The surface covered by this minibinder ran along one helix of the target, 2,3-bisphosphoglycerate-dependent phosphoglycerate mutase, through the following loop and onto a strand. It mixed exposed hydrophobic side chains with charged ones. All structures and binding outcomes here were computed, and none had experimental support.

Target sequence: MLRLMLLRHAKSDWNDEGVHDHDRSLNSSGWKAAARVGAHIHQHKLHPKLILCSTALRTRQTLMEIMPYLRCDTRIQLLRDLYNSSDADYIDTIRAFGGGYDTALVIGHNTAIQDTALELTGKGNPEYMQQMQSKFPTSALAMIDFEEHRWSEIERRKGRIVSFFQPRHLQAVSGS

Starting 65-residue binder: MTKEEVLELLEQGLDVFVKENGGQFILGFKLGVKILKALFPEESDEEIEKEVKKIMDKVFDKWEV

A model of the two together, with the target as the first chain:
């Protein structure tokens, strides 16, 4: 059994000019949401053995806020191919870099993250599938299990959605 | 040494540590926290972690480029 977790980076700041998209940073609500994702991973013992993270600043900062909640033996790879890439590129990357790790976390961007989650999922709780289809907000975390034993063998529609975690931002939570 | 000089030295040390240890970023982060807590015991845990996160972000930036 393989476990794939797909995380869309936390909410980023609107930089007016002089900042390339790759270098946009998280805003204050984004930092709080990333911390909640980290706490969720720790509380539910969802410790990834491998993290594949886009090179963009906002994905790296999301990872940075999660790090206090992670095990020291988690391997991290920063991959440019997860920036400005399609769901097919994400699936190819997962197949190629998943290695012998049974649990992987991908930190990336929409729409590729949402499209990857939908492309790989063919079963599971229909409520989670509907939520994921409707919207994949920043800091949302999809957990998808596969019966395959090697990442190179995962196929479209063979994944089972186990959970779809969303920070409180989807409930129009006031404040800062 | 000033705090700024300590932080610059820590950045250099963690950059080398991560590179020589196969990208063990999480271990580097936790080591940095232990070091800064020892050197600045009056600072809150939150401030120490914030400083080390900034350092590790710079280490990430150098790693991939």
């Amino acid at each position: 059994m393989l476990r794939l977790m797909l995380l869309r980076h936390a909410k980023s700041d609107w930089n007016d000019e002089g900042v390339h998209d790759h270098d946009r940073s998280l805003n204050s609500s984004g930092w709080k949401a990333a911390a909640r994702v980290g706490a969720h991973i720790h509380q539910h013992k969802l410790h990834p053995k491998l993290i594949l993270c886009s090179t963009a600043l906002r994905t790296r900062q999301t990872l940075m806020e999660i790090m206090p909640y992670l095990r020291c033996d988690t391997r991290i790879q920063l991959l440019r191919d997860l920036y400005n890439s399609s769901d097919a590129d994400y699936i190819d990357t997962i197949r190629a870099f998943g290695g012998g790790y049974d649990t992987a976390l991908v930190i990336g961007h929409n729409t590729a993250i949402q499209d990857t989650a939908l492309e790989l999922t063919g079963k599971g709780n229909p409520e989670y599938m509907q939520q994921m289809q409707s919207k994949f907000p920043t800091s949302a975390l999809a957990m998808i299990d596969f019966e395959e034993h090697r990442w190179s063998e995962i196929e479209r529609r063979k994944g089972r959605i186990v959970s779809f975690f969303q920070p409180r931002h989807l409930q129009a939570v006031s404040g800062s | 040494m000033t705090k700024e000089e300590v932080l610059e030295l820590l950045e250099q040390g963690l950059d080398v540590f991560v590179k020589e240890n196969g990208g063990q970023f999480i271990l580097g982060f936790k080591l940095g926290v232990k070091i800064l807590k020892a050197l600045f015991p009056e600072e809150s845990d939150e401030e120490i972690e914030k400083e080390v996160k900034k350092i590790m972000d710079k280490v990430f930036d150098k790693w991939e480029v």

The binder's second helix laid Phe25, Ile26, Leu27, Phe29 and Lys30 across the target from Met67 to Ile76. Its third helix set Phe60 against the target's Arg60, Leu63, Met64, Met67 and Leu78, with salt bridges nearby. Each mutant was made from, and compared with, the best design so far, called the template.

The first mutant combined K53W, D57Y and F60V, and was flagged for a large predicted affinity loss. Binder Lys53 and Asp57 had formed salt bridges with target Glu65 and Arg60. Neutral aromatics could not replace those charges, and valine offered far less surface than Phe60. The complex could not be modelled reliably, and no single substitution could be blamed.

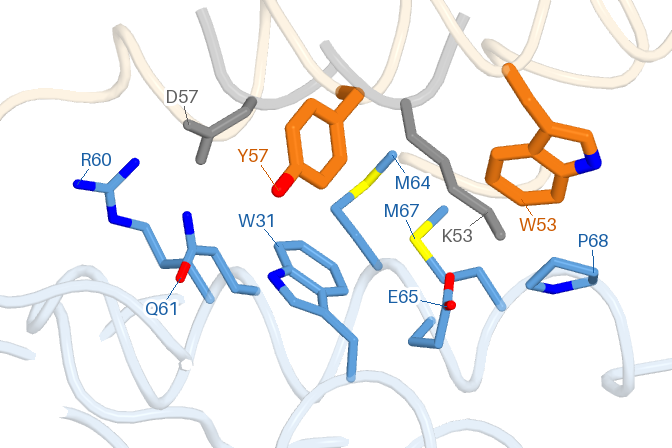
K53W and D57Y near target Arg60, Met64 and Glu65, with old side chains in gray, new ones in orange and target residues in blue. Dashes in these pictures mark polar contacts in a single prediction; the description keeps to bonds found in a majority of the models.

F60N alone was a major setback in predicted binding. A small polar amide replaced the ring that had covered target Leu63, Met64, Met67 and Leu78, and no dependable binding position emerged. That patch probably needed a large nonpolar partner.

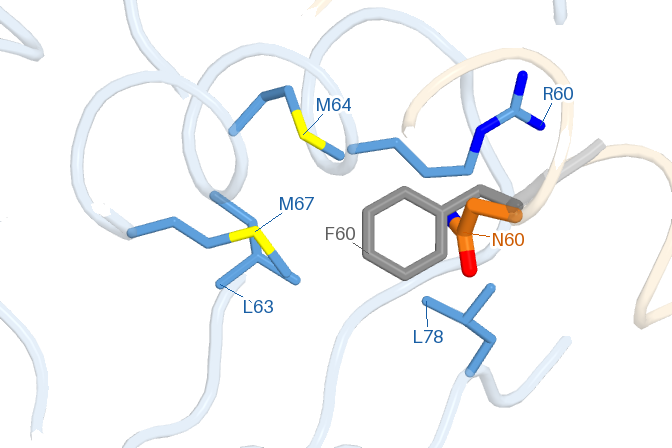
F60N laid onto the template's pose, beside target Arg60, Leu63, Met64, Met67 and Leu78.

Grafting E64F onto the template improved its modelled grip. Glu64, in the binder's third helix, had made no consistent contact, whereas phenylalanine lay against target Thr55, Arg60, Leu78 and Arg80. Arginine offers a flat head and a hydrocarbon stem, both plausible partners for a ring. Binder Val65 also gained backbone hydrogen bonds to target Leu78 and Arg80, although Lys53 lost some packing. This mutant became the template.

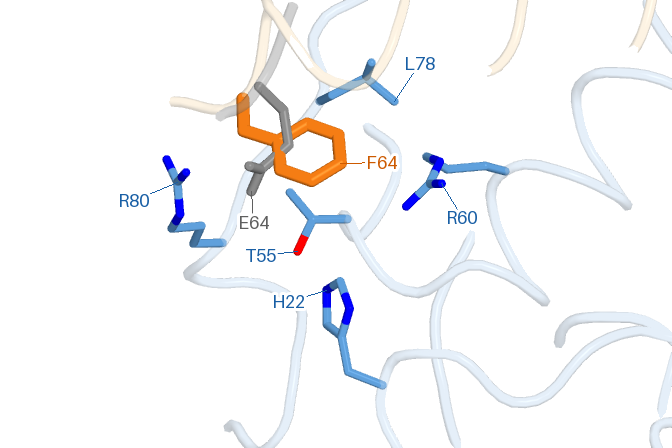
E64F among target His22, Thr55, Arg60, Leu78 and Arg80.

F64Y was predicted to weaken binding. Tyrosine still met target Thr55, Leu78 and Arg80 but lost Arg60, while binder Phe60 picked up target Ile76. The added hydroxyl may have nudged the ring out of its preferred seat, and Phe64 was retained.

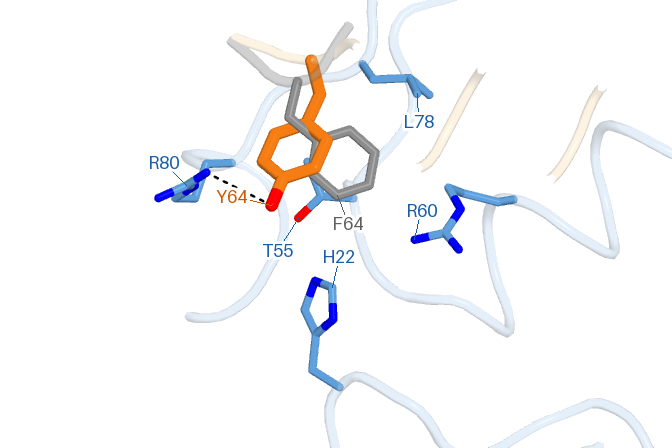
F64Y with target Thr55, Arg60, Leu78 and Arg80.

The mutant carrying G23N, L27K and K30P performed far worse than the template in the predictions. Binder Leu27 and Lys30 had both rested on target Cys72, and Lys30 had hydrogen-bonded to the backbone of target Leu70. Loop residue Gly23 had no stable contact. The mutant found no convincing pose. A proline within the helix was a plausible cause, but the new charge or the loss of glycine could also have contributed.

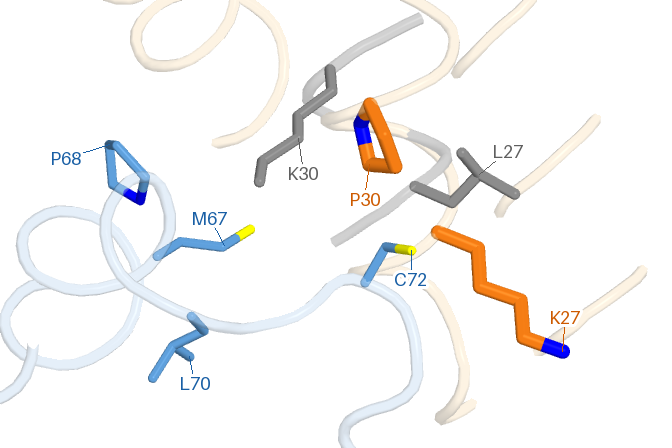
K30P and L27K near target Pro68, Leu70 and Cys72.

D61E drew a flag for a possible affinity gain. Both acids formed a salt bridge from the binder's third helix to target Arg60, while binder Phe60 traded its contact with that arginine for Ile76. Glutamate's extra reach or greater helix propensity may have helped, though the contacts did not settle why. The substitution was carried forward.

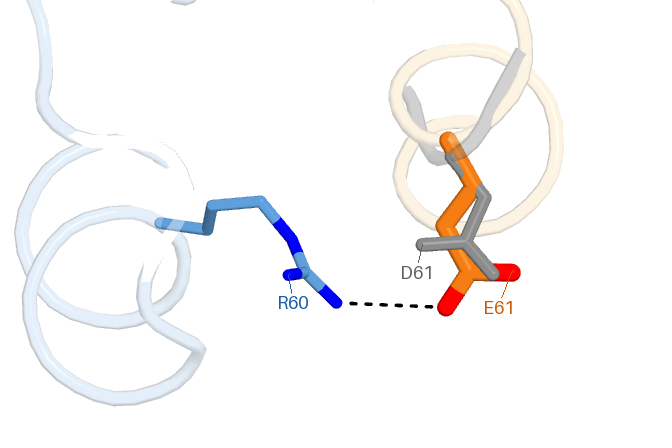
D61E beside target Arg60.

Together, I26M, E49L and V65Q amounted to a predicted improvement. Met26 touched the same target residues as isoleucine had: Met67, Leu70, Cys72, Thr74 and Ile76. Leu49 settled on target Pro68, which glutamate had only grazed, giving that ring a nonpolar neighbor. Gln65 gave up valine's backbone hydrogen bonds and barely reached target Arg80. Elsewhere, binder Gly23 gained a backbone hydrogen bond to target Arg75, Phe64 exchanged target Leu78 for His22, and Phe60 left target Ile76. The credit could not be divided from this mutant, and all three substitutions entered the template.

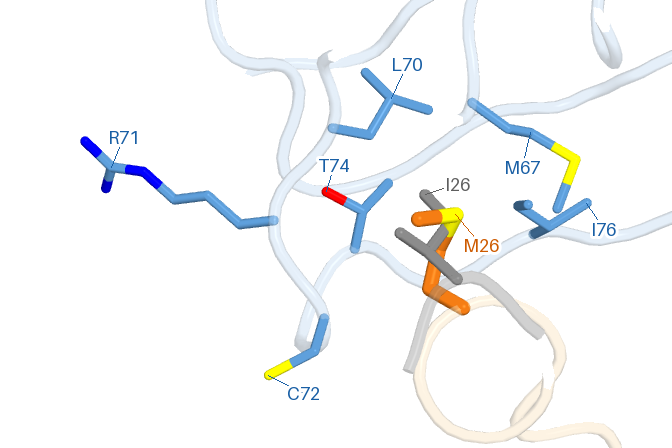
I26M against target Met67, Leu70, Cys72, Thr74 and Ile76.

Introducing F60S greatly loosened the template's predicted grip. Serine was too short and polar to replace the ring over target Leu63, Met64, Met67 and Leu78, which probably explained why no reliable complex formed. The interface gains made since F60N did not compensate.

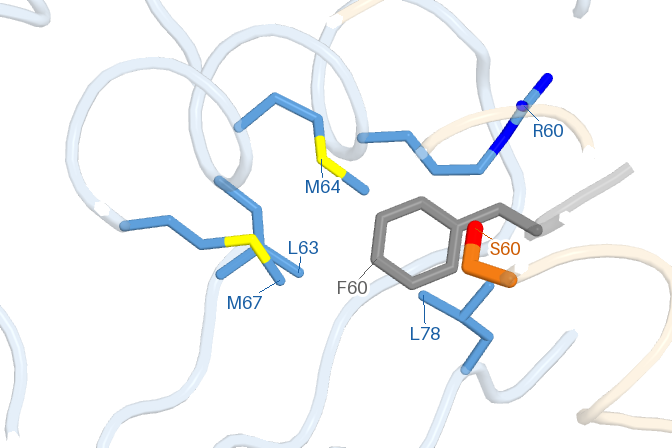
F60S facing target Arg60, Leu63, Met64, Met67 and Leu78.

The combination of F25L, K53R and D57Y was predicted to weaken binding severely. Binder Phe25 had leaned on target Ile76, Lys53 had paired with Glu65, and Asp57 with Arg60. Leucine stayed nonpolar and arginine stayed positive, but tyrosine removed an acid. The pose became uncertain, as in the earlier mutant containing D57Y. That cast suspicion on losing the salt bridge, although D57Y was never tested alone.

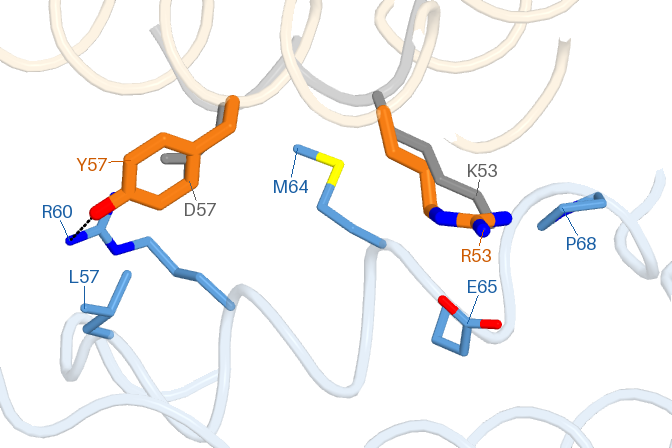
K53R and D57Y near target Arg60, Met64, Glu65 and Pro68.

With G23W, K30W and F60Y, the modelled binder fared much worse than the template. Gly23 had bonded through its backbone to target Arg75, Lys30 had reached the backbone of target Pro68 and Leu70, and Phe60 had covered the hydrophobic patch. All three replacements were bulkier, so crowding was plausible, but there was no trustworthy pose in which to check.

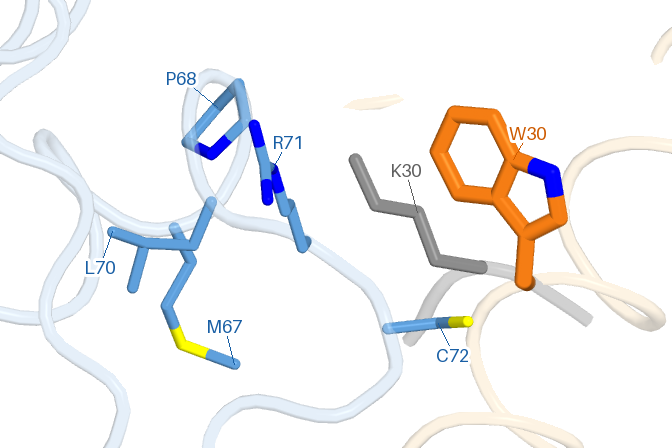
K30W laid onto the template's pose, near target Pro68, Leu70 and Cys72.

The mutant with G22S, K30P and K53M was flagged for a large predicted drop in affinity. The binder shifted on the target. Ser22 lacked glycine's backbone hydrogen bond to target Arg75, and Gly23 lost its bond as well. Pro30 touched target Met67 in place of lysine's hydrogen bonds to the loop, and Met53 met target Trp31 with no salt bridge to Glu65. Binder Phe25 and Met26 also lost contacts. The polar interactions may have been holding the helices in register.

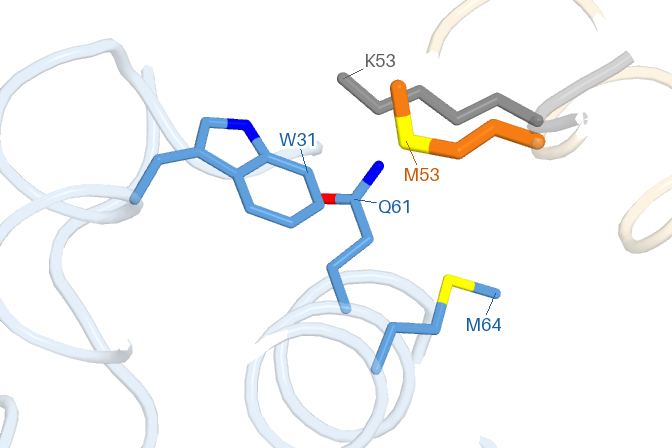
K53M with the template binder laid onto the new pose, near target Trp31, Gln61 and Met64.

F60Y by itself came out as a severe predicted setback. Tyrosine kept the ring that had lain on target Leu63, Met64 and Leu78, yet the binder could not be placed with confidence. The hydroxyl probably lacked room or a hydrogen-bonding partner there. This substitution alone could have accounted for the result of the earlier triple mutant containing it, leaving the two tryptophans unjudged.

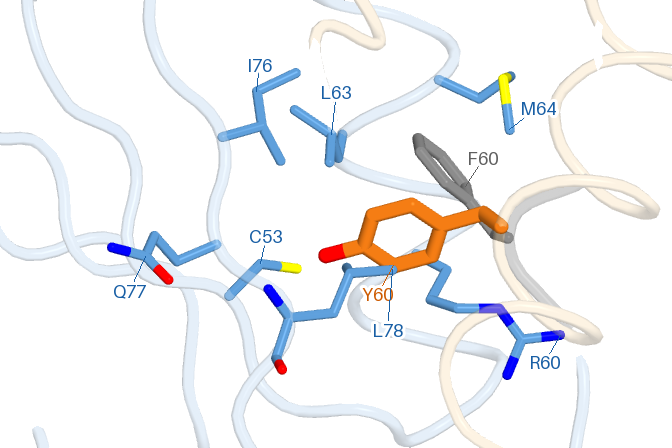
F60Y laid onto the template's pose, among target Arg60, Leu63, Met64, Ile76 and Leu78.

Grafting the reversion M26I onto the template markedly loosened its computed hold. Isoleucine touched the same target residues as methionine, so its own contacts did not explain the loss. Elsewhere, binder Gly23 lost its bond to target Arg75, and Leu49 and Lys53 left target Pro68, while Phe64 regained Leu78. Flexible, unbranched methionine may have let both helices seat better in this template, even though isoleucine had served in earlier ones.

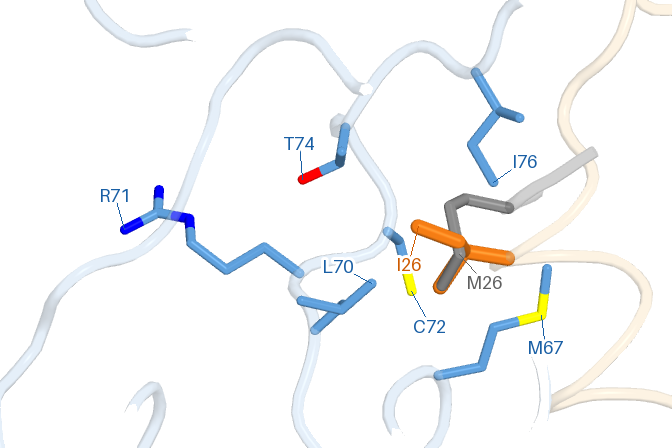
M26I beside target Met67, Leu70, Cys72, Thr74 and Ile76.

Combining Q24N, F29R and K53Y was predicted to weaken binding sharply. Binder Gln24 had only brushed target Arg75, but Phe29 had covered target Met67 and Pro68, and Lys53 had paired with Glu65. No credible pose remained. Putting a charge on a nonpolar surface while removing a salt bridge was a likely cause, though the effects were not separated.

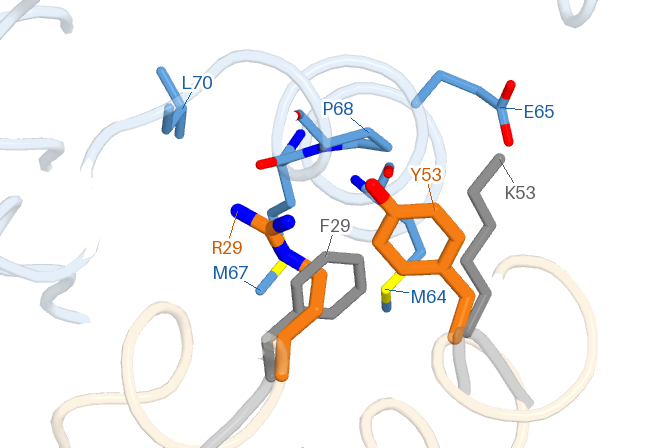
K53Y and F29R laid onto the template's pose, near target Met64, Glu65, Met67 and Pro68.

The M26L, L27Q and F64G mutant performed far below the template in the modelling. Leucine altered the shape presented to the target's loop and strand, glutamine put a polar group by target Cys72, and glycine removed the ring that had met target His22, Thr55 and Arg60. Glycine also tends to destabilize helices. Without a well-defined complex, the loss could not be assigned among them.

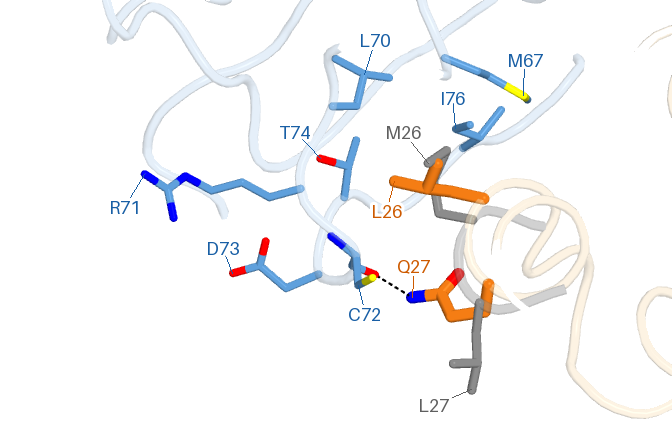
M26L and L27Q near target Met67, Leu70, Cys72, Thr74 and Ile76.

The best design carried I26M, E49L, D61E, E64F and V65Q. Its interface was modelled with confidence, and it was predicted to bind far better than the starting binder.

Final sequence: MTKEEVLELLEQGLDVFVKENGGQFMLGFKLGVKILKALFPEESDEEILKEVKKIMDKVFEKWFQ

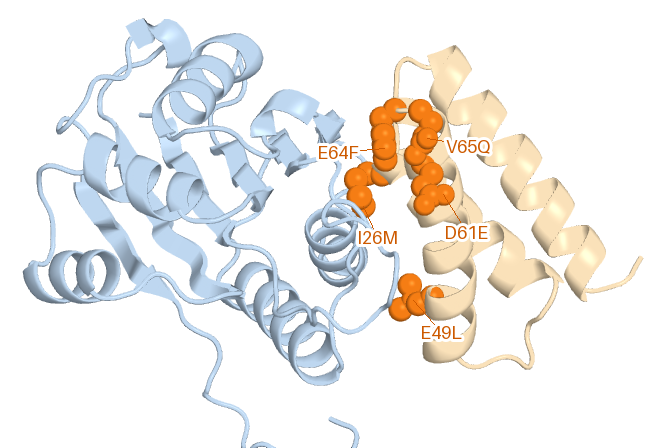
The final complex, with the target in pale blue, the binder in pale orange and the side chains that differ from the start as orange spheres.

The predictions favored phenylalanine at binder position 60, over the target's Leu63, Met64, Met67 and Leu78. Asparagine, serine and even tyrosine each cost heavily there. They also favored phenylalanine over glutamate or tyrosine at binder position 64, beside target Thr55 and Arg60, and methionine over isoleucine at position 26, spanning the target's loop and strand. Glutamate was preferred to aspartate at binder position 61, although its salt bridge was not among the final contacts.

Support for the remaining positions came only from contacts and combined substitutions. It pointed to nonpolar binder side chains at 25, 27, 29 and 49, glycines at 22 and 23 for backbone bonds to target Arg75, Lys30 for the target's loop backbone, and Lys53 and Asp57 for target Glu65 and Arg60. The models argued against polar groups on the hydrophobic patch and, less directly, against proline in the binder's second helix or trading those salt bridges for neutral bulk.